Substitutions in a nanobody designed against ribosomal protein bL27

The starting design is a nanobody that lays its CDR3 loop and the neighbouring framework surface against the large ribosomal subunit protein bL27. Every structure and binding outcome here is a computed prediction, not an experimental measurement.

Target sequence: MAHKKGQGSVKNGRDSKPKRRGVKIYGGQAVKQSGIIVVQCGTKYAPGRFVRRASNDFLYATTAGKVYFDQGGKRVNVTPDDATVTTV

Starting design: QVQLQESGGGLVQAGGSLRLSCAASGQTSSISYMGWFRQAPGKEREFVALIRLRSGKTYYADSVQGRFTISRDNAETTVYLQMNSLKPEDTAVYYCAAYEADGSGIIIDSQYWGQGTQVTVSS

Modelled complex:
């Protein structure tokens, strides 16, 4: 089972640059509870609904759900998958 | 596509040590961070440690600072969690996580999770 399965990188240059699909990264991205959303040096992004800062350097989701940004893209939020989750 | 395989979990007495490993395979060239989370029965999954693979910068939860050490291999596809001075409250399933960051290296593009390895610390 532990035989090497080294597949050469097949995810190559068809990914367009720049990452215009970053909307999926910034909005609509699914995260698990405690999934990291942002790693930063300092406080470029602020935590919003259902997001905590685990240190000065990164933000993570407190519940499973979908990521969205507001305040001009500066605040990171999660819309919970479980509609009964109402507080952060 | 990235697959993560944890190993090294087990039963250990309080005060003891364990070393967890997590090997990433598949399309690993885009992985920027790897780390560990844990989940005890009846509790939420919580952050334990994270390492930025290229720079080696590490981050720790306060509850494990000074007792746990995250490190990486030279190929930057395997990370280790050396857990010393273990306490019964460290008992949990430990999950490896891997993260792709965008071109800026700040916003997580994708995340991957292992299946978890049980760590049990007896008193």
């Amino acid at each position: 089972m532990a035989h090497k399965k080294g597949q050469g990188s097949v995810k190559n240059g068809r990914d367009s640059k720049p990452k215009r699909r970053g909307v999926k990264i910034y909005g609509g991205q699914a995260v698990k509870q405690s999934g990291i959303i942002v790693v930063q040096c300092g406080t470029k992004y602020a935590p919003g609904r259902f997001v905590r800062r685990a240190s000065n350097d990164f933000l993570y989701a407190t519940t499973a759900g979908k990521v969205y940004f507001d305040q001009g893209g500066k605040r990171v939020n999660v819309t919970p998958d479980d509609a009964t989750v109402t507080t952060v | 596509q990235v697959q993560l395989q944890e190993s090294g979990g087990g039963l250990v007495q309080a005060g003891g040590s364990l070393r967890l490993s997590c090997a990433a395979s598949g399309q690993t060239s885009s992985i920027s961070y790897m780390g560990w989370f844990r989940q005890a029965p009846g509790k939420e999954r919580e952050f334990v440690a994270l390492i930025r693979l290229r720079s080696g910068k590490t981050y720790y939860a306060d509850s494990v600072q000074g007792r746990f050490t995250i490190s990486r291999d030279n190929a930057e596809t395997t990370v280790y969690l050396q857990m010393n001075s273990l306490k019964p409250e460290d008992t949990a399933v430990y999950y490896c996580a891997a993260y792709e960051a965008d071109g800026s290296g700040i916003i997580i593009d994708s995340q991957y999770w292992g299946q978890g390895t049980q760590v049990t610390v007896s008193s």

Numbering runs sequentially along each chain, not by an antibody scheme. In the binder's CDR3, Ile106 and Ile108 pair their backbones with target Val39 and Ile37. Binder Phe37, Leu50, Tyr99 and Ile108 gather around target Ile36, while binder Phe47 and Tyr59 meet target Phe58. Each substitution is made in the best binder so far, called the parent sequence.

Problem: Binder Gln111, in CDR3, grazes target Ala30, Val31, Lys32, Gly35 and Ile36. If Gln111Asp were made, would you predict a stronger or weaker binder?

Solution: Weaker. The design cannot be placed reliably on the target, and such faint original contacts do not explain why.

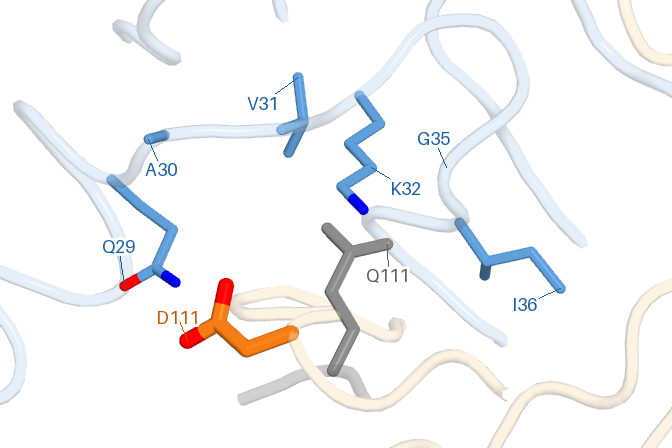
Gln111Asp overlaid on the parent's pose, with the old side chain gray, the new one orange and target residues, including Val31 and Lys32, blue. Throughout, dashed lines are the polar contacts of just the one model drawn; the text counts only contacts that most of the models share.

Problem: Binder Ile107, in CDR3, rests against target Tyr26 and Tyr45. What is the expected affinity change for Ile107Asp?

Solution: A decrease. No dependable binding arrangement emerges. A small, charged side chain is probably a poor partner for these aromatic rings.

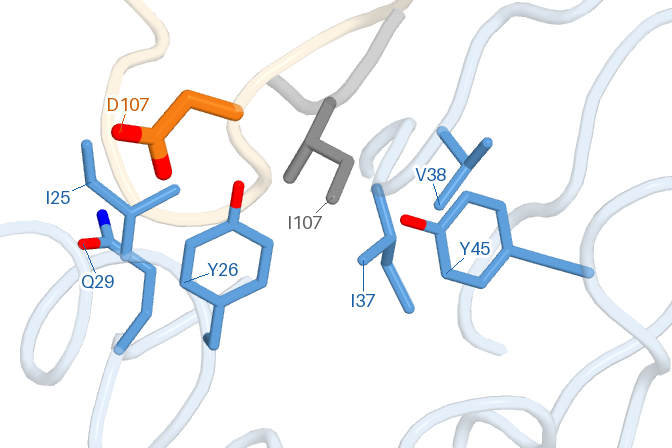
Ile107Asp overlaid on the parent's pose, near target Tyr26 and Tyr45.

Problem: Binder Tyr99, early in CDR3, lies against target Ile36. Tell me if Tyr99Ala is predicted to compromise binding.

Solution: Yes, it is. The binder's position becomes uncertain, perhaps because removing the ring leaves a hollow beside target Ile36.

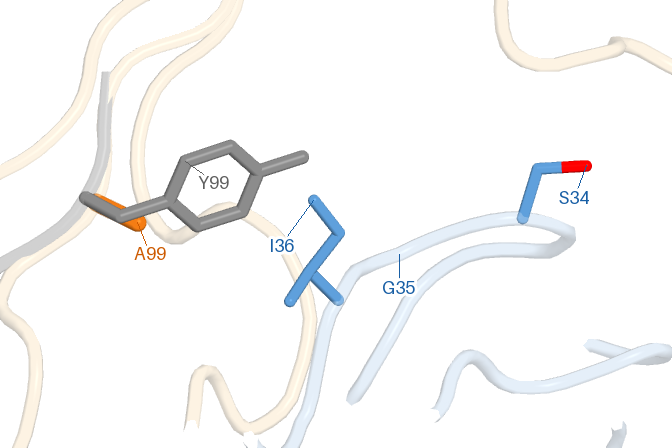
Tyr99Ala overlaid on the parent's pose, near target Ser34, Gly35 and Ile36.

Problem: Tyr99Leu offers target Ile36 a leucine in place of the same ring. Say whether it raises predicted binding.

Solution: It doesn't; it lowers it. The complex is poorly defined, suggesting that hydrophobicity alone is not enough here.

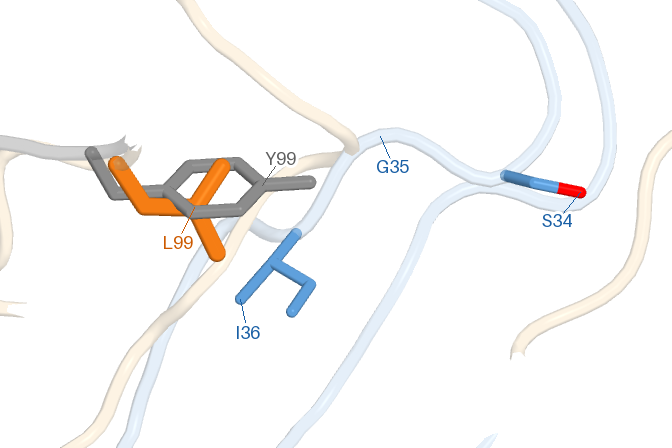
Tyr99Leu overlaid on the parent's pose, near target Gly35 and Ile36.

Problem: Binder Leu50, in CDR2, also touches target Ile36. Would you expect better or worse binding after Leu50Arg?

Solution: Worse. The design has no trustworthy placement. Arginine probably brings too much length and charge into a nonpolar cluster.

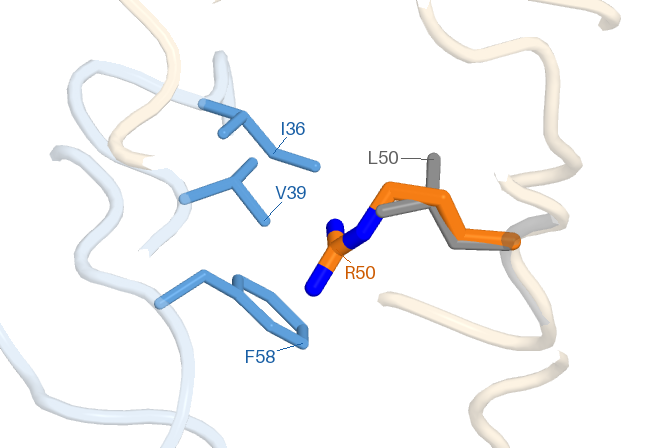
Leu50Arg overlaid on the parent's pose, near target Ile36, Val39 and Phe58.

Problem: Tyr99Ile exchanges the ring beside target Ile36 for a side chain that branches near the backbone. Would it hurt the binder's modelled grip?

Solution: Yes, it would weaken it. The docking is again uncertain. Like leucine, isoleucine may lack the reach and flat face of a ring.

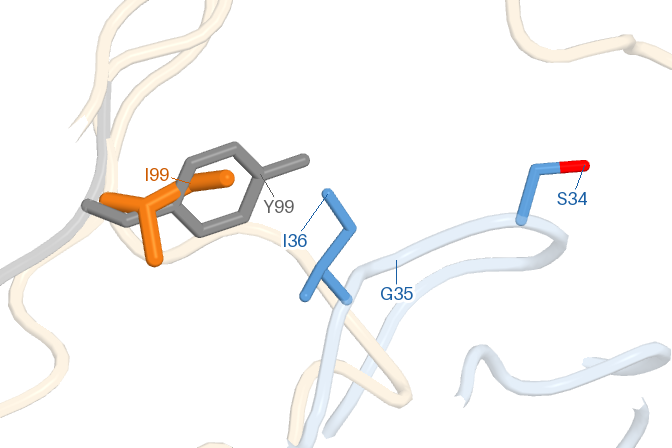
Tyr99Ile overlaid on the parent's pose, near target Gly35 and Ile36.

Problem: Binder Asp109, in CDR3, only brushes target Gln29. With Asp109Trp, would you predict a stronger or weaker binder?

Solution: Stronger, and this becomes the parent sequence. The tryptophan lies against target Gly27 and Gln29, probably burying surface that aspartate cannot. Elsewhere, binder Leu50 gains contact with target Phe58, and binder Gln111 with target Val31.

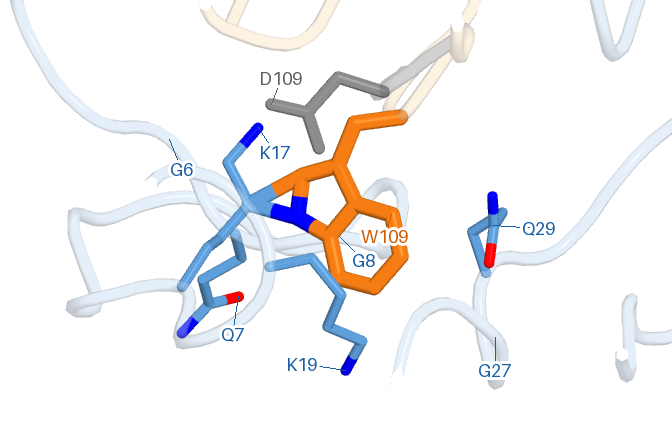
Asp109Trp, with target residues including Gly27 and Gln29.

Problem: Binder Tyr59, in CDR2, now touches target Val39 and Phe58. What is the expected affinity change for Tyr59Trp?

Solution: An increase, and the substitution is carried forward. Tryptophan keeps the same partners, so its larger ring may simply cover this hydrophobic patch more fully.

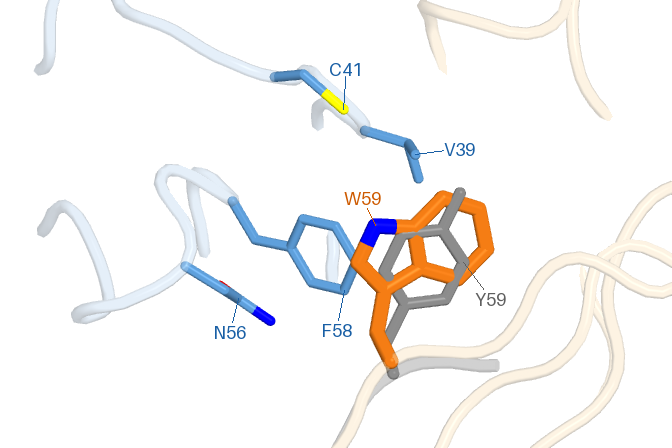
Tyr59Trp beside target Val39 and Phe58.

Problem: Binder Ile106 leans on target Tyr45 and shares a backbone hydrogen bond with target Val39. Tell me if Ile106Pro compromises predicted binding.

Solution: Yes, it does. The backbone bond survives, but the contact with target Tyr45 disappears, which is the likely cost.

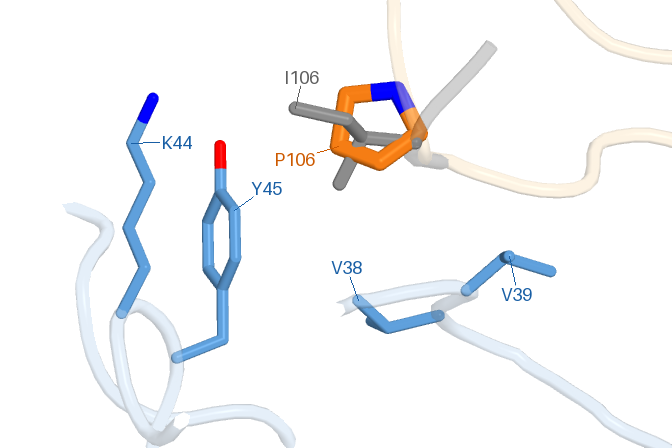
Ile106Pro beside target Val39 and Tyr45.

Problem: Binder Tyr99 now hydrogen-bonds to the backbone of target Ile36 as well as resting against that residue. Say whether Tyr99Arg raises predicted binding.

Solution: It doesn't; it lowers it sharply. No reliable complex emerges, plausibly because burying a charge beside target Ile36 is costly.

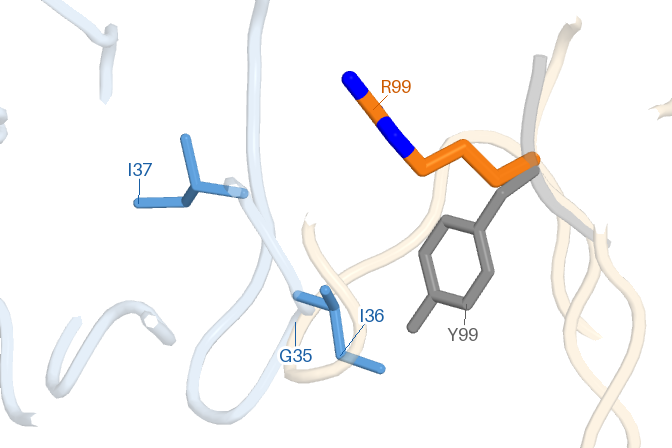
Tyr99Arg overlaid on the parent's pose, near target Gly35, Ile36 and Ile37.

Problem: Binder Lys57, in CDR2, just reaches target Cys41. Would you expect better or worse binding after Lys57Leu?

Solution: Neither; it should be similar, and the parent sequence stands. Leucine makes no lasting target contact, so the position seems peripheral.

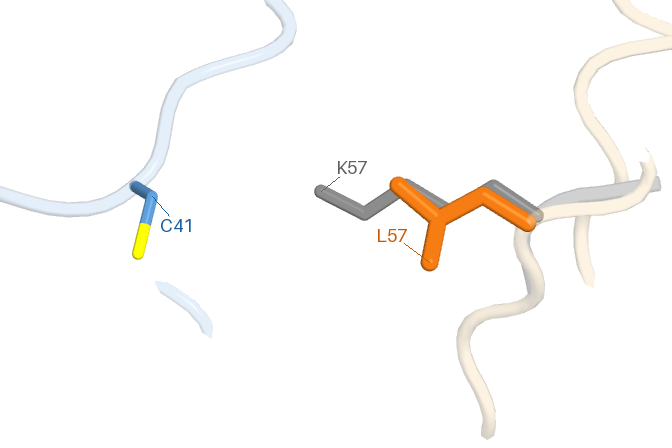
Lys57Leu near target Cys41.

Problem: Binder Tyr33, in CDR1, sits against target Val39. Would Tyr33Glu hurt the modelled grip?

Solution: Yes, severely. The binder no longer has a well-defined position. Glutamate probably strips aromatic cover from the valine and leaves a charge facing a nonpolar surface.

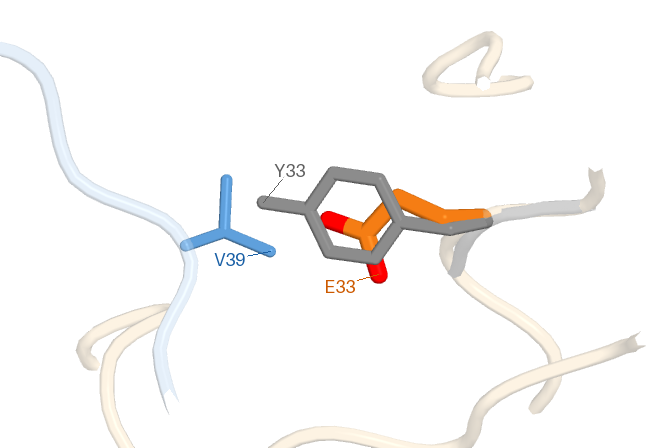
Tyr33Glu overlaid on the parent's pose, near target Val39.

Problem: Binder Leu50 now spans target Ile36 and Phe58. If Leu50Ile were made, would you predict a stronger or weaker binder?

Solution: Much weaker. Isoleucine keeps target Phe58 but loses Ile36. Binder Trp59 picks up target Asn56, but binder Phe47 parts from target Phe58, and binder Asp62 loses a hydrogen bond to target Ser55. Leucine's exact shape appears to matter, since moving one methyl group unsettles other contacts too.

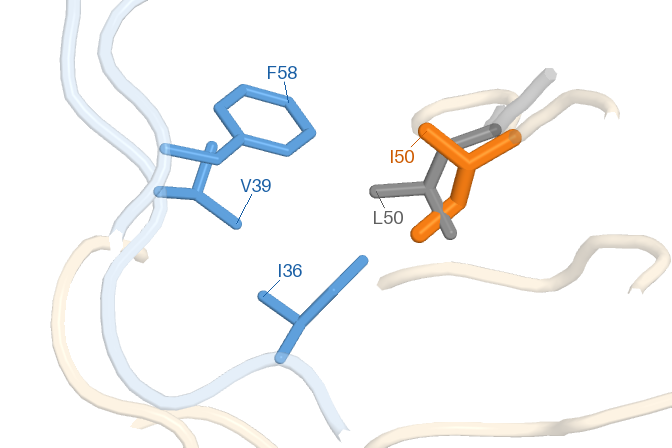
Leu50Ile with target Ile36, Val39 and Phe58.

Problem: Tyr99Gln puts an amide where tyrosine touches target Ile36 and bonds to its backbone. What is the expected affinity change?

Solution: A large decrease. The placement is too uncertain to assign contacts. Glutamine can form hydrogen bonds, but that apparently cannot make up for the ring.

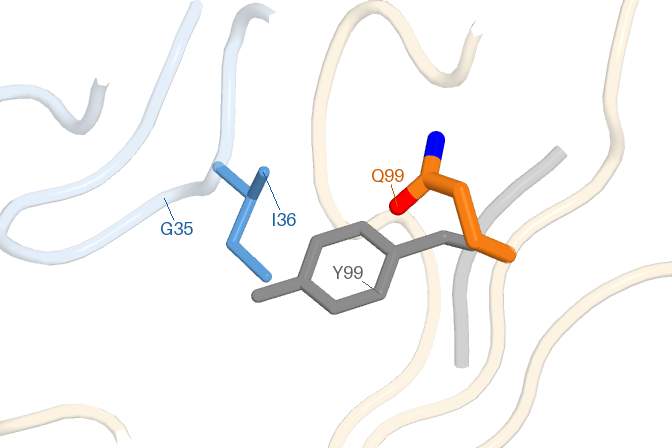
Tyr99Gln near target Gly35 and Ile36.

Problem: In the current parent sequence, binder Trp109 rests on target Lys24. Tell me if Trp109Leu compromises predicted binding.

Solution: It doesn't; it strengthens it greatly, giving a new parent sequence. Leucine settles against target Tyr26 instead. A compact hydrophobic side chain probably fits beside that ring more easily than bulky tryptophan does.

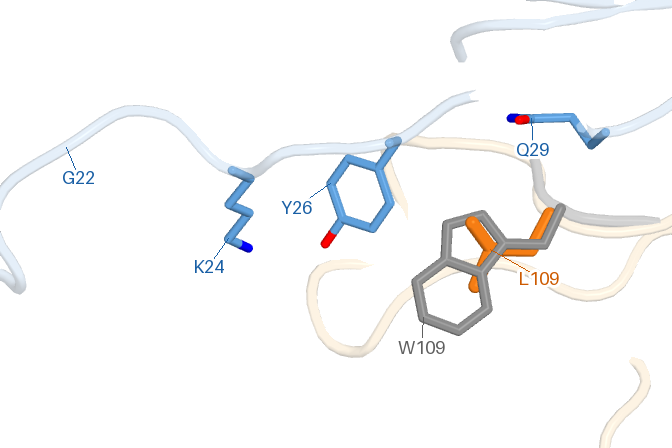
Trp109Leu with target Lys24, Tyr26 and Gln29.

Problem: Leu109Gln replaces the leucine on target Tyr26 with a polar residue of similar size. Say whether it raises predicted binding.

Solution: It doesn't; it lowers it steeply. Glutamine leaves target Tyr26 and merely skims target Ile25 and Gln29, while binder Phe47 loses target Ile36. This suggests that the position needs nonpolar character as well as suitable size.

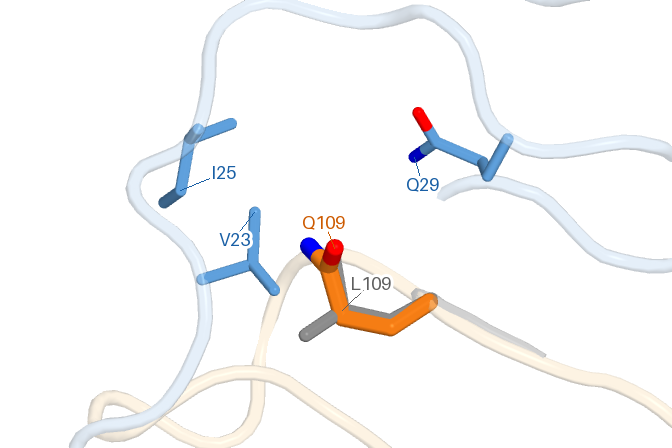
Leu109Gln near target Ile25 and Gln29, with the parent overlaid on the new pose.

Problem: Tyr99Phe removes the hydroxyl from the tyrosine that touches target Ile36 and hydrogen-bonds to its backbone. Would you expect better or worse binding?

Solution: Better, and the substitution joins the parent sequence. The ring stays against target Ile36 without the hydrogen bond. Binder Phe37 gains contact with target Ser34, and binder Arg45 trades its backbone bond to Ser34 for one to target Gln33, while its side chain bonds to Ser34. The ring seems to be what counts, and shedding the hydroxyl may let the nearby framework settle.

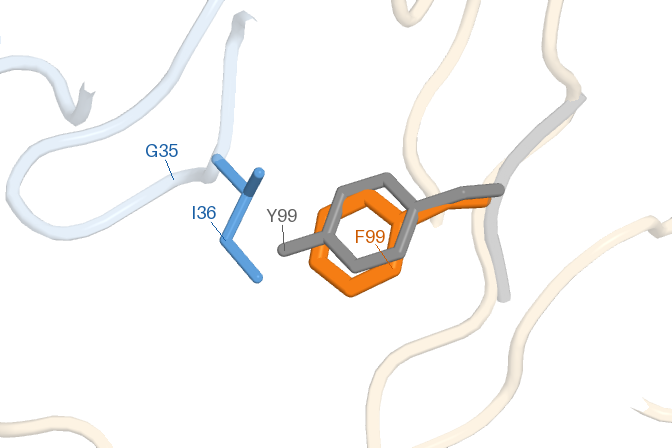
Tyr99Phe beside target Gly35 and Ile36.

Problem: Binder Ser104, in CDR3, has no consistent contact with the target. Would Ser104Asn hurt the modelled grip?

Solution: No, it should hold steady, and the parent sequence is unchanged. Asparagine finds no regular partner either, which probably explains the lack of effect.

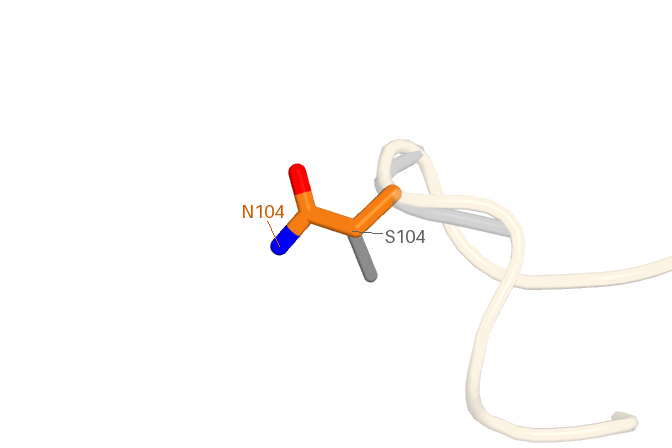
Ser104Asn, with no target residue close enough to be drawn.

Problem: Binder Ile108 touches target Ile36 and Ile37, and its backbone hydrogen-bonds to target Gln29 and Ile37. With Ile108Met, would you predict a stronger or weaker binder?

Solution: Neither; it is comparable, so isoleucine stays. Methionine preserves these interactions and also reaches target Val39. Its greater flexibility may offset the added contact.

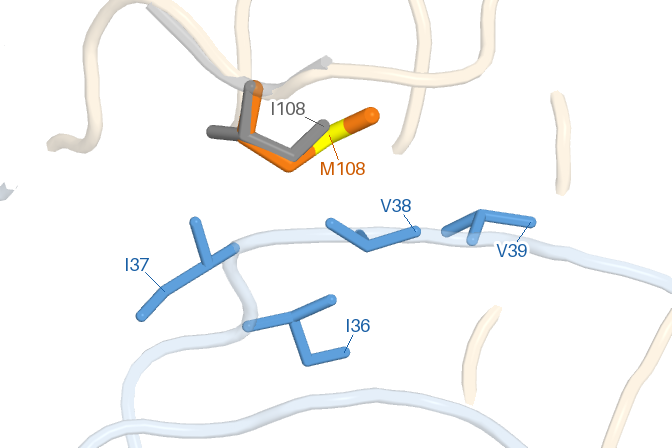
Ile108Met with target Ile36, Ile37 and Val39.

The best design overall is Tyr59Trp + Tyr99Phe + Asp109Leu. It is predicted to bind far better than the starting design, and its interface is modelled with confidence.

Final design: QVQLQESGGGLVQAGGSLRLSCAASGQTSSISYMGWFRQAPGKEREFVALIRLRSGKTWYADSVQGRFTISRDNAETTVYLQMNSLKPEDTAVYYCAAFEADGSGIIILSQYWGQGTQVTVSS

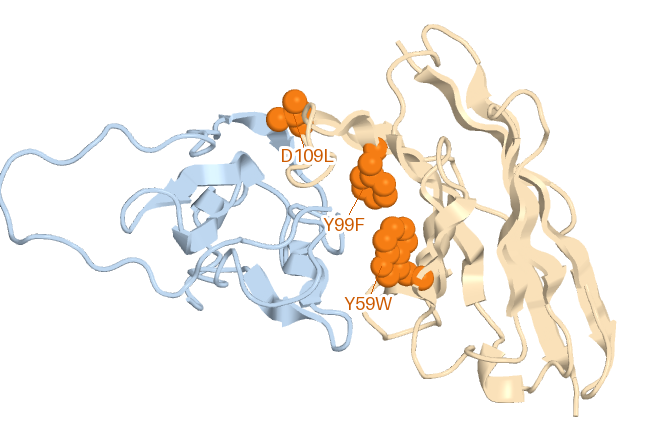
The whole final complex, with the target pale blue, the binder pale orange and the side chains that differ from the start as orange spheres.

Against this target, the predictions favor a closely fitted hydrophobic surface over target Ile36, Val39 and Phe58. On the binder, that means an aromatic ring at 99, preferably phenylalanine, with leucine at 50, tryptophan at 59 and tyrosine retained at 33, supported by framework Phe37 and Phe47. They also favor a nonpolar CDR3 stretch that pairs its backbone with target Ile37 and Val39 and covers target Tyr26 and Tyr45: isoleucine at 106 and 107, isoleucine or methionine at 108, and leucine at 109. Glutamine is preferred to aspartate at binder position 111, while the substitutions tried at 57 and 104 make little difference.

The predictions disfavor the charged residues tried at binder positions 33, 50, 99 and 107, glutamine at 99 or 109, and proline at 106. They also caution against treating hydrophobic residues as interchangeable, since the aliphatic side chains tried at 99 cannot stand in for a ring, and even isoleucine cannot replace leucine at 50.